# A nanobody against the putative phosphoglycerate mutase of Ezakiella

This site on the putative phosphoglycerate mutase from Ezakiella posed a problem of mixed chemistry. Aromatic rings offered surface to bury, but near them lay charged side chains and exposed backbone, polar groups that are costly to take out of water unless they find new partners. The binding outcomes below came from the quality of predicted interfaces, and neither they nor the structures were tested by experiment.

Target sequence: MIYIMRHGTTPYNKEGRLQGQRDIPLSEEGINQAKEAALRLKDIHFDEIYSSDLMRAHKTAEIIARFHDTGGVINDRRLREIGLGTWEGKTYDYLRNNEPDYVLFYNSPQLYKGDIPEKYSDVLKRLNDFFNELDHDKDILVVSHGFVIYHLLKDIHNYEPIVPIDNCEVIKYDFKNNTFERNFMR

Starting nanobody: EVQLVESGGGLVQPGGSLRLSCAASGFDLSDFDYIGWVRRAPGKGEELVARLNLDSGSTSYADSVKGRFTISADISKNTAYLQMNSLRVEDTAVYYCARWSLRGGDPFNVHTYWGQGTLVTVSS

Structure prediction before any mutation:
């Protein structure tokens, strides 16, 4: 079984700023969210824990791993958020008002032809390669980022998460049957 | 302290009606952009059944329930509802209330809460 988790809240989340591959740390709230998630997950068995190497994801994964005997968190750069180049650090309001290509990118990233964001097809390829290389007979936690989790589910697995995926939310994913479960820790 | 508590589930015959309630505590419903009902049937994935935009009052429904189900909210009681009419066996599921807001209007910068779910069984 694969468990997919979004990292905890950061100061850029609170300020409405794009993060991309800027290495923004968890906020105090984000650390507390991860600690609460760790308590909810402590009785789930994980054979392995992977994360993006960006510190907000890695720190979230480390907090979870304290309750699991997995030998540590395995970083993989393929789990990074989409690179947003010079848009990183700018607010969503600023970009919508001043960058016409941002609206196209946001609504239809596959149609964007500029060089500022990482190519959408490259993002989907690196995520697909990562998940296909996993041992699907193991129980695995994967900690990653909002944009890439959404588009992995929507465009690779034909599952659109219409209720948005929150910080430190975990999705249980049966990769063999392509089925998803949210709120499984009720 | 922040909670969503669903109630009103149970056993009902096909063609019957149920009204689900989702009582909010520790916050006001009006503080959020959206409230919705999601269901999970045995052997099936999640389905967004109904969504209410609390600011505009607009609603949307899954095709499977359109014309039979109605989402509403009573801000004075801090409670959302799902009226389910003309129930069918395929409506059998656990129903979850969810609410969420988009920070700064960003779809990837969200604040989401879920209820614990209430079971609806439609059986003759």
């Amino acid at each position: 079984m694969i468990y997919i988790m979004r990292h905890g809240t950061t100061p850029y989340n609170k300020e409405g700023r794009l993060q991309g591959q800027r290495d923004i740390p968890l906020s105090e709230e984000g650390i507390n969210q991860a600690k609460e998630a760790a308590l909810r997950l402590k009785d789930i068995h994980f054979d392995e824990i992977y994360s993006s190497d960006l510190m907000r994801a890695h720190k979230t994964a480390e907090i979870i791993a304290r309750f699991h005997d997995t030998g540590g968190v395995i970083n993989d750069r393929r789990l990074r958020e989409i690179g947003l180049g010079t848009w990183e650090g700018k607010t969503y309001d600023y970009l919508r008002n001043n960058e016409p290509d941002y609206v196209l990118f946001y609504n239809s990233p596959q149609l964007y032809k500029g060089d500022i964001p990482e190519k959408y097809s490259d993002v989907l390829k690196r995520l697909n390669d990562f998940f296909n290389e996993l041992d699907h007979d193991k129980d695995i936690l994967v900690v990653s980022h909002g944009f890439v989790i959404y588009h992995l589910l929507k465009d690779i697995h034909n599952y659109e998460p219409i209720v948005p995926i929150d910080n430190c939310e975990v999705i249980k994913y049966d990769f063999k049957n392509n089925t998803f479960e949210r709120n499984f820790m009720r | 302290e922040v909670q969503l508590v669903e109630s009103g589930g149970g056993l009902v015959q096909p063609g019957g009606s149920l009204r689900l309630s989702c009582a909010a505590s520790g916050f006001d419903l009006s503080d959020f952009d959206y409230i919705g009902w999601v269901r999970r049937a045995p052997g099936k994935g999640e389905e967004l059944v109904a969504r209410l935009n609390l600011d505009s009052g607009s609603t949307s429904y899954a095709d499977s329930v359109k014309g039979r189900f109605t989402i509403s909210a009573d801000i004075s009681k801090n409670t959302a509802y799902l009226q389910m009419n003309s129930l069918r066996v395929e409506d059998t599921a656990v129903y979850y209330c969810a609410r969420w807001s988009l920070r700064g209007g960003d779809p990837f910068n969200v604040h989401t809460y879920w209820g614990q779910g209430t079971l609806v069984t439609v059986s003759s």

Residues are numbered sequentially along each chain, not by an antibody scheme. At the start, the binder's CDR3 loop set Phe108 among the target's aromatic residues and ran Val110 and Thr112 along target Pro164 and Asp166, while the framework reached the target's C-terminal segment. Each design was built on, and compared with, the best one so far, called the template.

## CDR3 and the target's polar surface

The first design put threonine in place of Val110, and predicted affinity fell. The valine had rested against target Pro164 and Asp166. Threonine has a similar shape but swaps a methyl for a hydroxyl, which may have lacked a partner in this version of the loop. The complex could not be modelled reliably enough to tell.

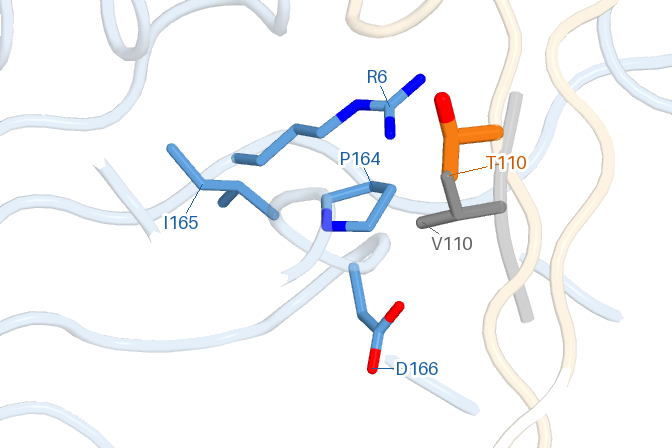
Threonine in place of Val110 near target Arg6, Pro164, Ile165 and Asp166, with the old side chain gray, the new one orange and the target's residues blue. The close-ups each come from a single predicted structure, whose polar contacts are dashed; the text goes by what most predictions agree on, which may be fewer bonds.

Phenylalanine in place of Asp106 had a strongly negative predicted effect. The aspartate had lain against target Tyr92. Although two aromatic rings can pair well, no dependable binding geometry emerged, suggesting that the loop needed something smaller or more polar here.

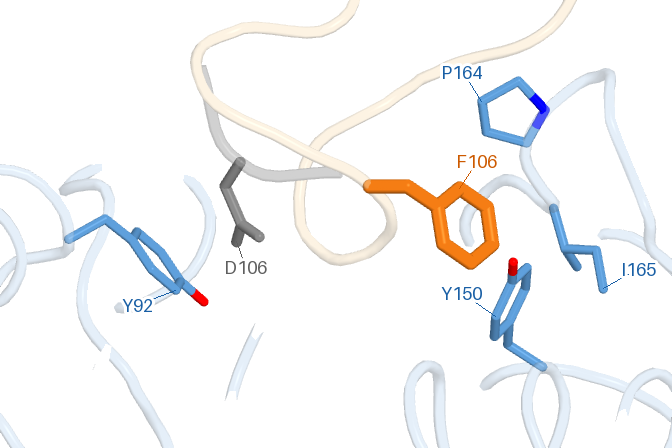
Phenylalanine in place of Asp106, overlaid on the template's pose, with target Tyr92, Tyr150, Pro164 and Ile165.

With proline in place of Arg103, predicted affinity fell. The arginine had only grazed target Thr9, Asn13 and Asn167, and the variant's placement was uncertain, so contacts explained little. Proline restricts the backbone and may have altered the loop's shape.

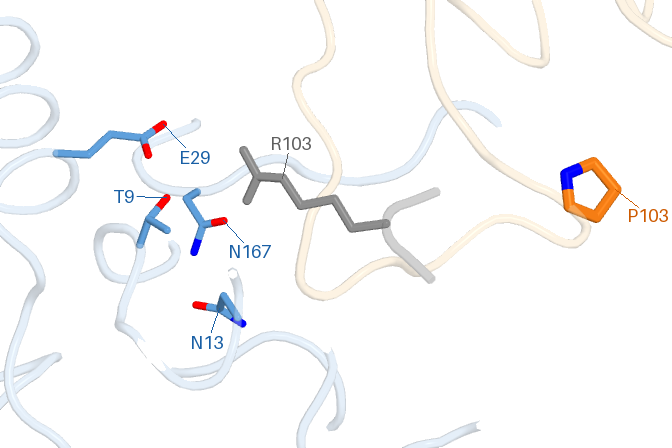
Proline in place of Arg103, overlaid on the template's pose, with target Thr9, Asn13 and Asn167.

Serine in place of Thr112 had a positive predicted effect, and this design became the template. Serine kept the hydrogen bond from its own backbone to target Asp166, but lost threonine's packing on that residue and its bond to the backbone of target Pro164. In the framework, binder Glu46 gained contact with target Tyr159 and exchanged a hydrogen bond to target Arg182 for a salt bridge, while binder Arg40 lost its salt bridge to target Glu181. The local contacts did not explain the gain; removing a methyl may have let the whole binder settle differently.

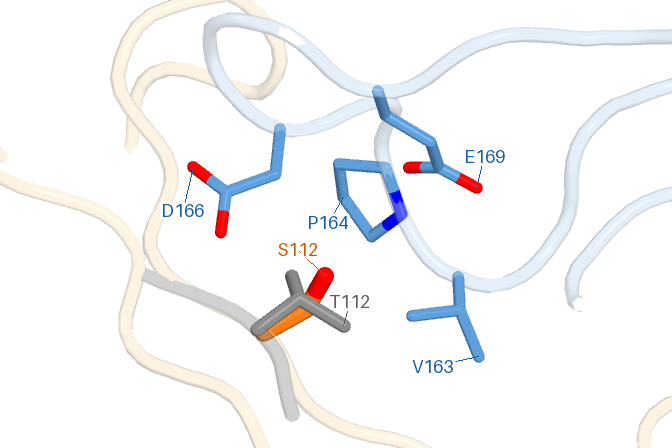
Serine in place of Thr112, with target Val163, Pro164, Asp166 and Glu169.

## The aromatic pocket and its flanks

Tyrosine in place of Phe108 raised predicted affinity and was carried forward. In the template, phenylalanine had touched target Phe147, Tyr150 and His151, with its backbone hydrogen-bonded to target Arg6. Tyrosine kept all this, adding packing against target Tyr106 and a hydrogen bond to His151. The pocket appeared to suit a ring with a polar tip that could engage the histidine.

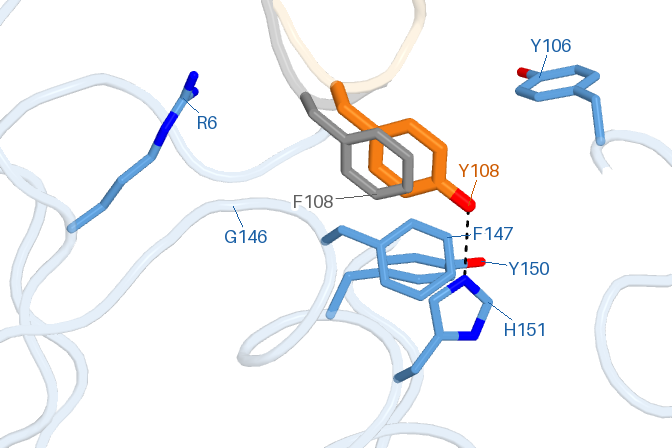
Tyrosine in place of Phe108, with target Arg6, Tyr106, Phe147, Tyr150 and His151.

The next design combined tryptophan in place of Gly105 with glutamine in place of Tyr108, and predicted affinity fell sharply. The glycine had only skimmed target Tyr92, whereas the tyrosine had occupied the aromatic pocket. No credible complex was found. Either the lost ring or the new bulk at a flexible glycine could have been responsible.

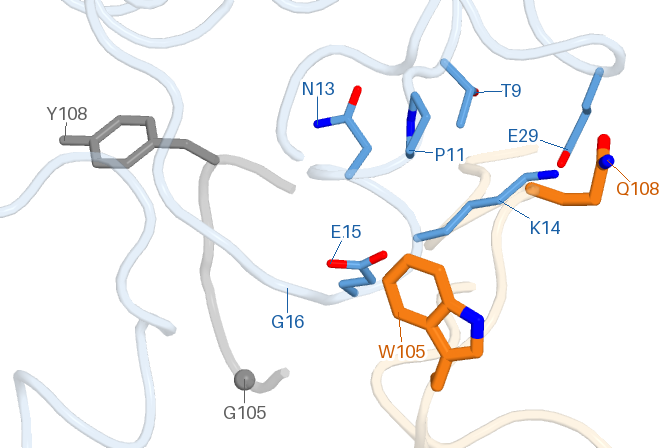
Tryptophan in place of Gly105 and glutamine in place of Tyr108, overlaid on the template's pose, with target Thr9, Asn13, Lys14 and Glu15.

Tyrosine in place of Pro107, together with glutamate in place of Ser112, had a large negative predicted effect. The proline had nestled against target Tyr92 and Tyr106, and the serine's backbone had bonded to target Asp166. Removing proline may have loosened the loop, and glutamate may have been repelled by the aspartate, but there was no trustworthy structure to check.

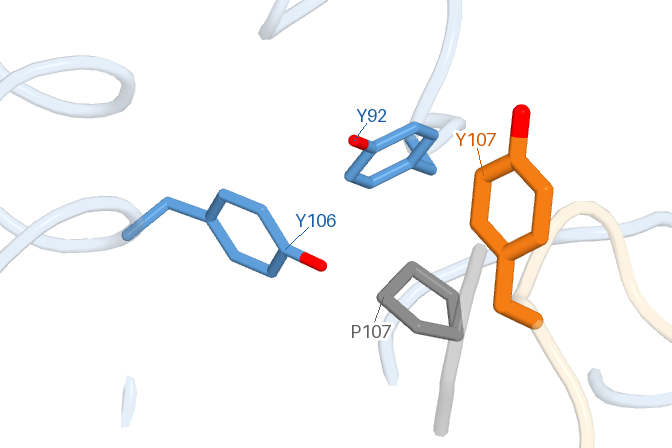
Tyrosine in place of Pro107, overlaid on the template's pose, with target Tyr92 and Tyr106.

Phenylalanine in place of Val110 made predicted affinity fall steeply. Valine had fitted against target Pro164, Ile165 and Asp166, and the variant could not be placed with confidence. A ring was probably too large for a position so close to the target's chain.

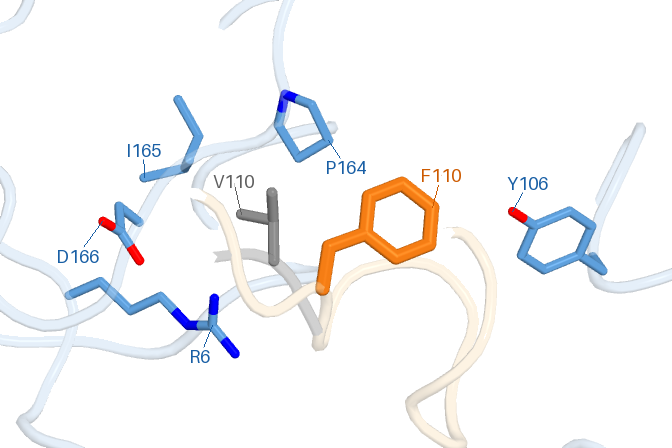
Phenylalanine in place of Val110, with target Arg6, Tyr106, Pro164, Ile165 and Asp166.

For methionine in place of Gly105 and leucine in place of Tyr108, the predicted effect was strongly negative. The model gave no clear arrangement. Leucine is hydrophobic but has neither tyrosine's flat face nor its hydroxyl for target His151, though crowding by methionine near target Tyr92 was also a possible cause.

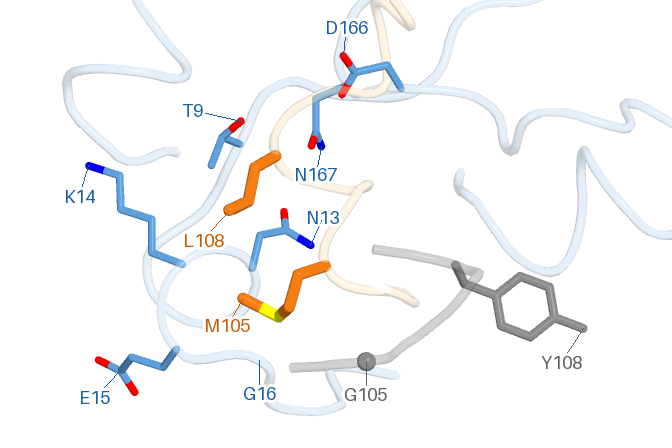
Methionine in place of Gly105 and leucine in place of Tyr108, overlaid on the template's pose, with target Thr9, Asn13, Asp166 and Asn167.

## Around target Asp166 and Asn167

Threonine in place of Ser112 restored the starting residue, and predicted affinity fell. Threonine kept the backbone bond to target Asp166 and added packing and another hydrogen bond there. Binder Trp100 gained contact with target Pro164, but binder Val110 lost target Ile165. The extra local contacts did not account for the result, which again suggested that the methyl affected how the loop was seated.

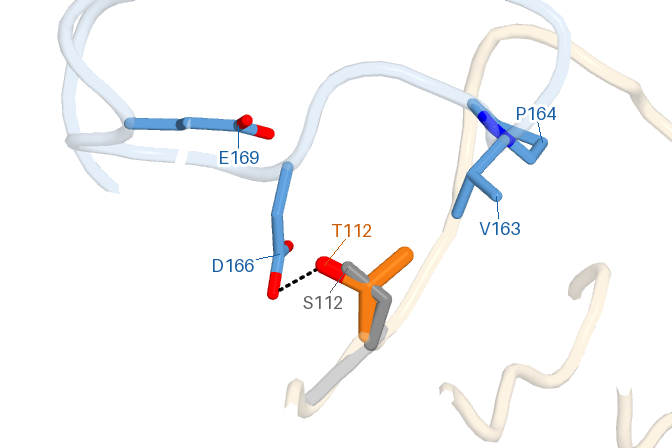
Threonine in place of Ser112, with target Val163, Pro164, Asp166 and Glu169.

Histidine in place of Arg103 brought a large fall in predicted affinity. In this template the arginine had hydrogen-bonded to target Asn167. The variant's geometry was unresolved, but histidine, like proline earlier, probably lacked the reach for that part of the target.

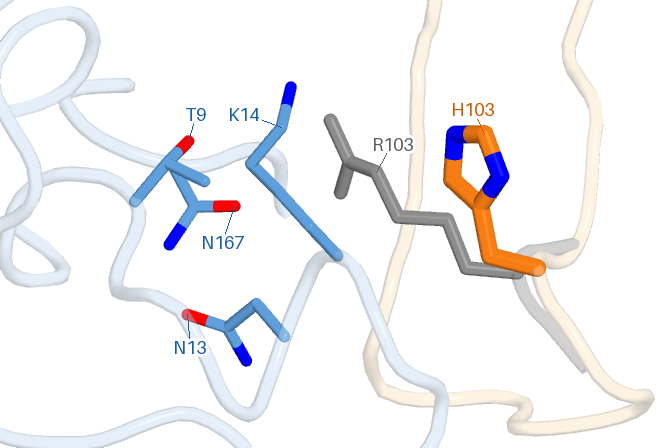
Histidine in place of Arg103, with target Thr9, Asn13, Lys14 and Asn167.

## From the pocket to target Pro164

Phenylalanine in place of Tyr108 was paired with isoleucine in place of Val110, with a strongly negative predicted effect. The ring lost target Phe147 and His151 and touched Pro164 instead. Isoleucine kept only target Pro164 of valine's partners, and binder Asn109 lost a hydrogen bond to target Asn13. The longer side chain may have displaced the loop, although the two mutations were not separated here.

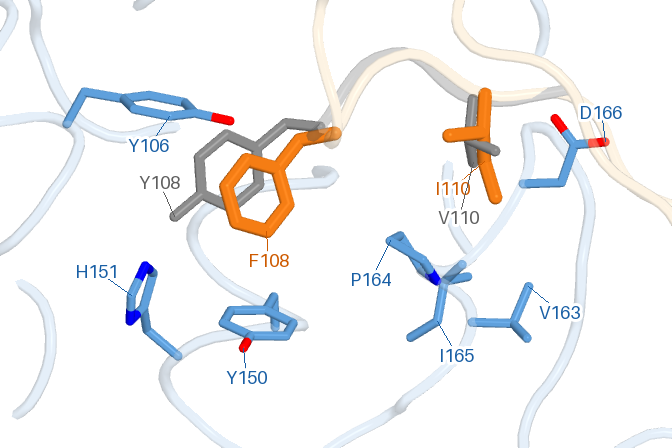
Phenylalanine in place of Tyr108 and isoleucine in place of Val110, with target Tyr106, Tyr150, His151 and Pro164.

With valine in place of Pro107 and tyrosine in place of Ser112, predicted affinity fell far below the template's. No reliable complex showed what became of proline's packing on target Tyr92 and Tyr106, or of serine's bond to target Asp166. Lost rigidity at one position and excess bulk at the other were both plausible causes.

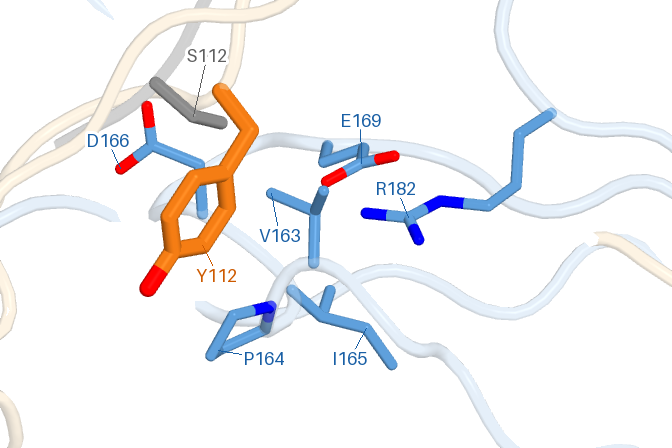
Tyrosine in place of Ser112, overlaid on the template's pose, with target Val163, Pro164, Asp166 and Glu169.

Phenylalanine in place of Tyr108 plus serine in place of His111 left predicted affinity essentially unchanged, and the template stayed. The ring kept its packing partners but lost the hydrogen bond to target His151. Serine, like the histidine it replaced, scarcely met target Asp166. Binder Ala98, Trp100 and Ser112 gained contacts along target Val163 and Pro164, while binder Val110 lost target Ile165 and Asp166, so gains and losses may have cancelled.

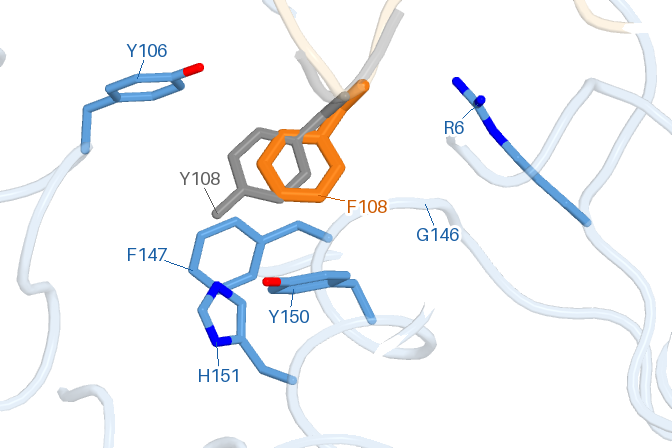
Phenylalanine in place of Tyr108, with target Arg6, Tyr106, Phe147, Tyr150 and His151.

Another design carried threonine in place of Val110 and serine in place of His111. Predicted affinity rose, and both mutations entered the template. Where valine had offered only packing, threonine stayed against target Pro164, hydrogen-bonded to the backbone of target Ile165, and engaged target Arg6 through both side chain and backbone. Ser111 remained at the fringe of target Asp166. Binder Ala98 and Trp100 gained packing on target Val163 and Pro164 respectively, although binder Arg103 came close to the like charge of target Arg6.

The same threonine had lowered predicted affinity in the starting nanobody, so its value seemed to depend on its neighbours. Ser111, or the previously adopted Tyr108 and Ser112, may have positioned the hydroxyl to find partners. Neither new mutation could be credited alone.

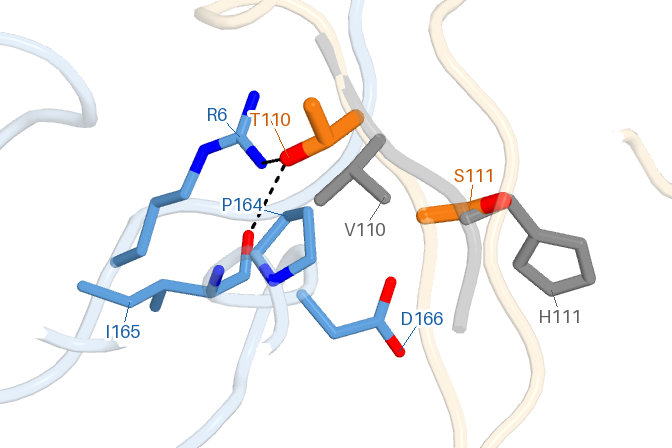
Threonine in place of Val110 and serine in place of His111, with target Arg6, Pro164, Ile165 and Asp166.

Phenylalanine in place of Tyr108 with isoleucine in place of Thr110 had a negative predicted effect. The ring left target Phe147 and His151 for Tyr150 and Pro164, though its backbone gained a bond to target Arg6. Isoleucine still touched target Pro164 but made none of threonine's hydrogen bonds, and binder Glu46, Ala98 and Trp100 lost packing. Removing both hydroxyls probably cost the loop its polar anchoring.

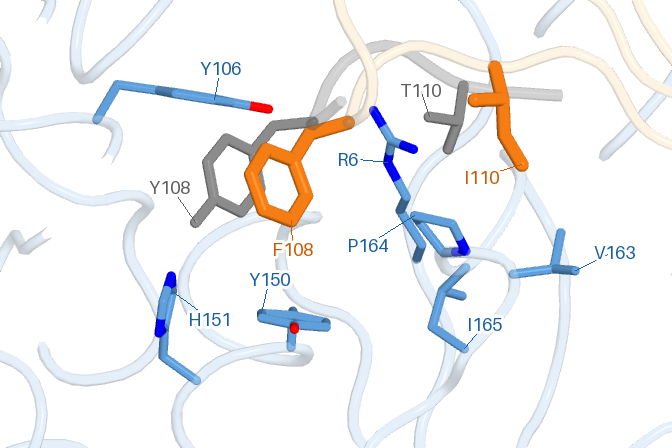
Phenylalanine in place of Tyr108 and isoleucine in place of Thr110, with target Arg6, Tyr106, His151, Pro164 and Ile165.

## The whole interface

The best design carried tyrosine in place of Phe108, threonine in place of Val110, and serine in place of both His111 and Thr112. Its predicted affinity was far above that of the start, and its interface was modelled with moderate confidence.

Final nanobody: EVQLVESGGGLVQPGGSLRLSCAASGFDLSDFDYIGWVRRAPGKGEELVARLNLDSGSTSYADSVKGRFTISADISKNTAYLQMNSLRVEDTAVYYCARWSLRGGDPYNTSSYWGQGTLVTVSS

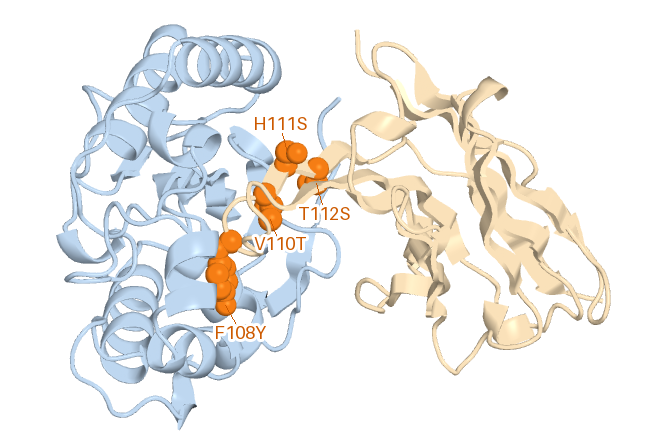
The final complex, with the target pale blue, the binder pale orange and the side chains that differ from the start as orange spheres.

The predictions favored an interface centred on CDR3. Binder position 108 called for an aromatic ring, with tyrosine able to pack against target Tyr106 and Phe147 while bonding to His151. Position 110 suited a small branched residue, best of all threonine reaching target Arg6 and the Ile165 backbone, when accompanied by binder Tyr108, Ser111 and Ser112. At 112, serine was preferred to threonine in both directions of the swap. Binder Trp100, Asn109 and framework residues such as Glu46 and Trp114 supplied further contacts but were never varied.

The predictions also favored keeping binder Arg103 and Asp106 and, less certainly, Gly105 and Pro107, which changed only alongside other mutations. They disfavored every design that enlarged position 110 or 112 or removed the ring at 108. Overall, they pointed toward a compact loop with well-placed hydroxyls and away from added hydrophobic bulk.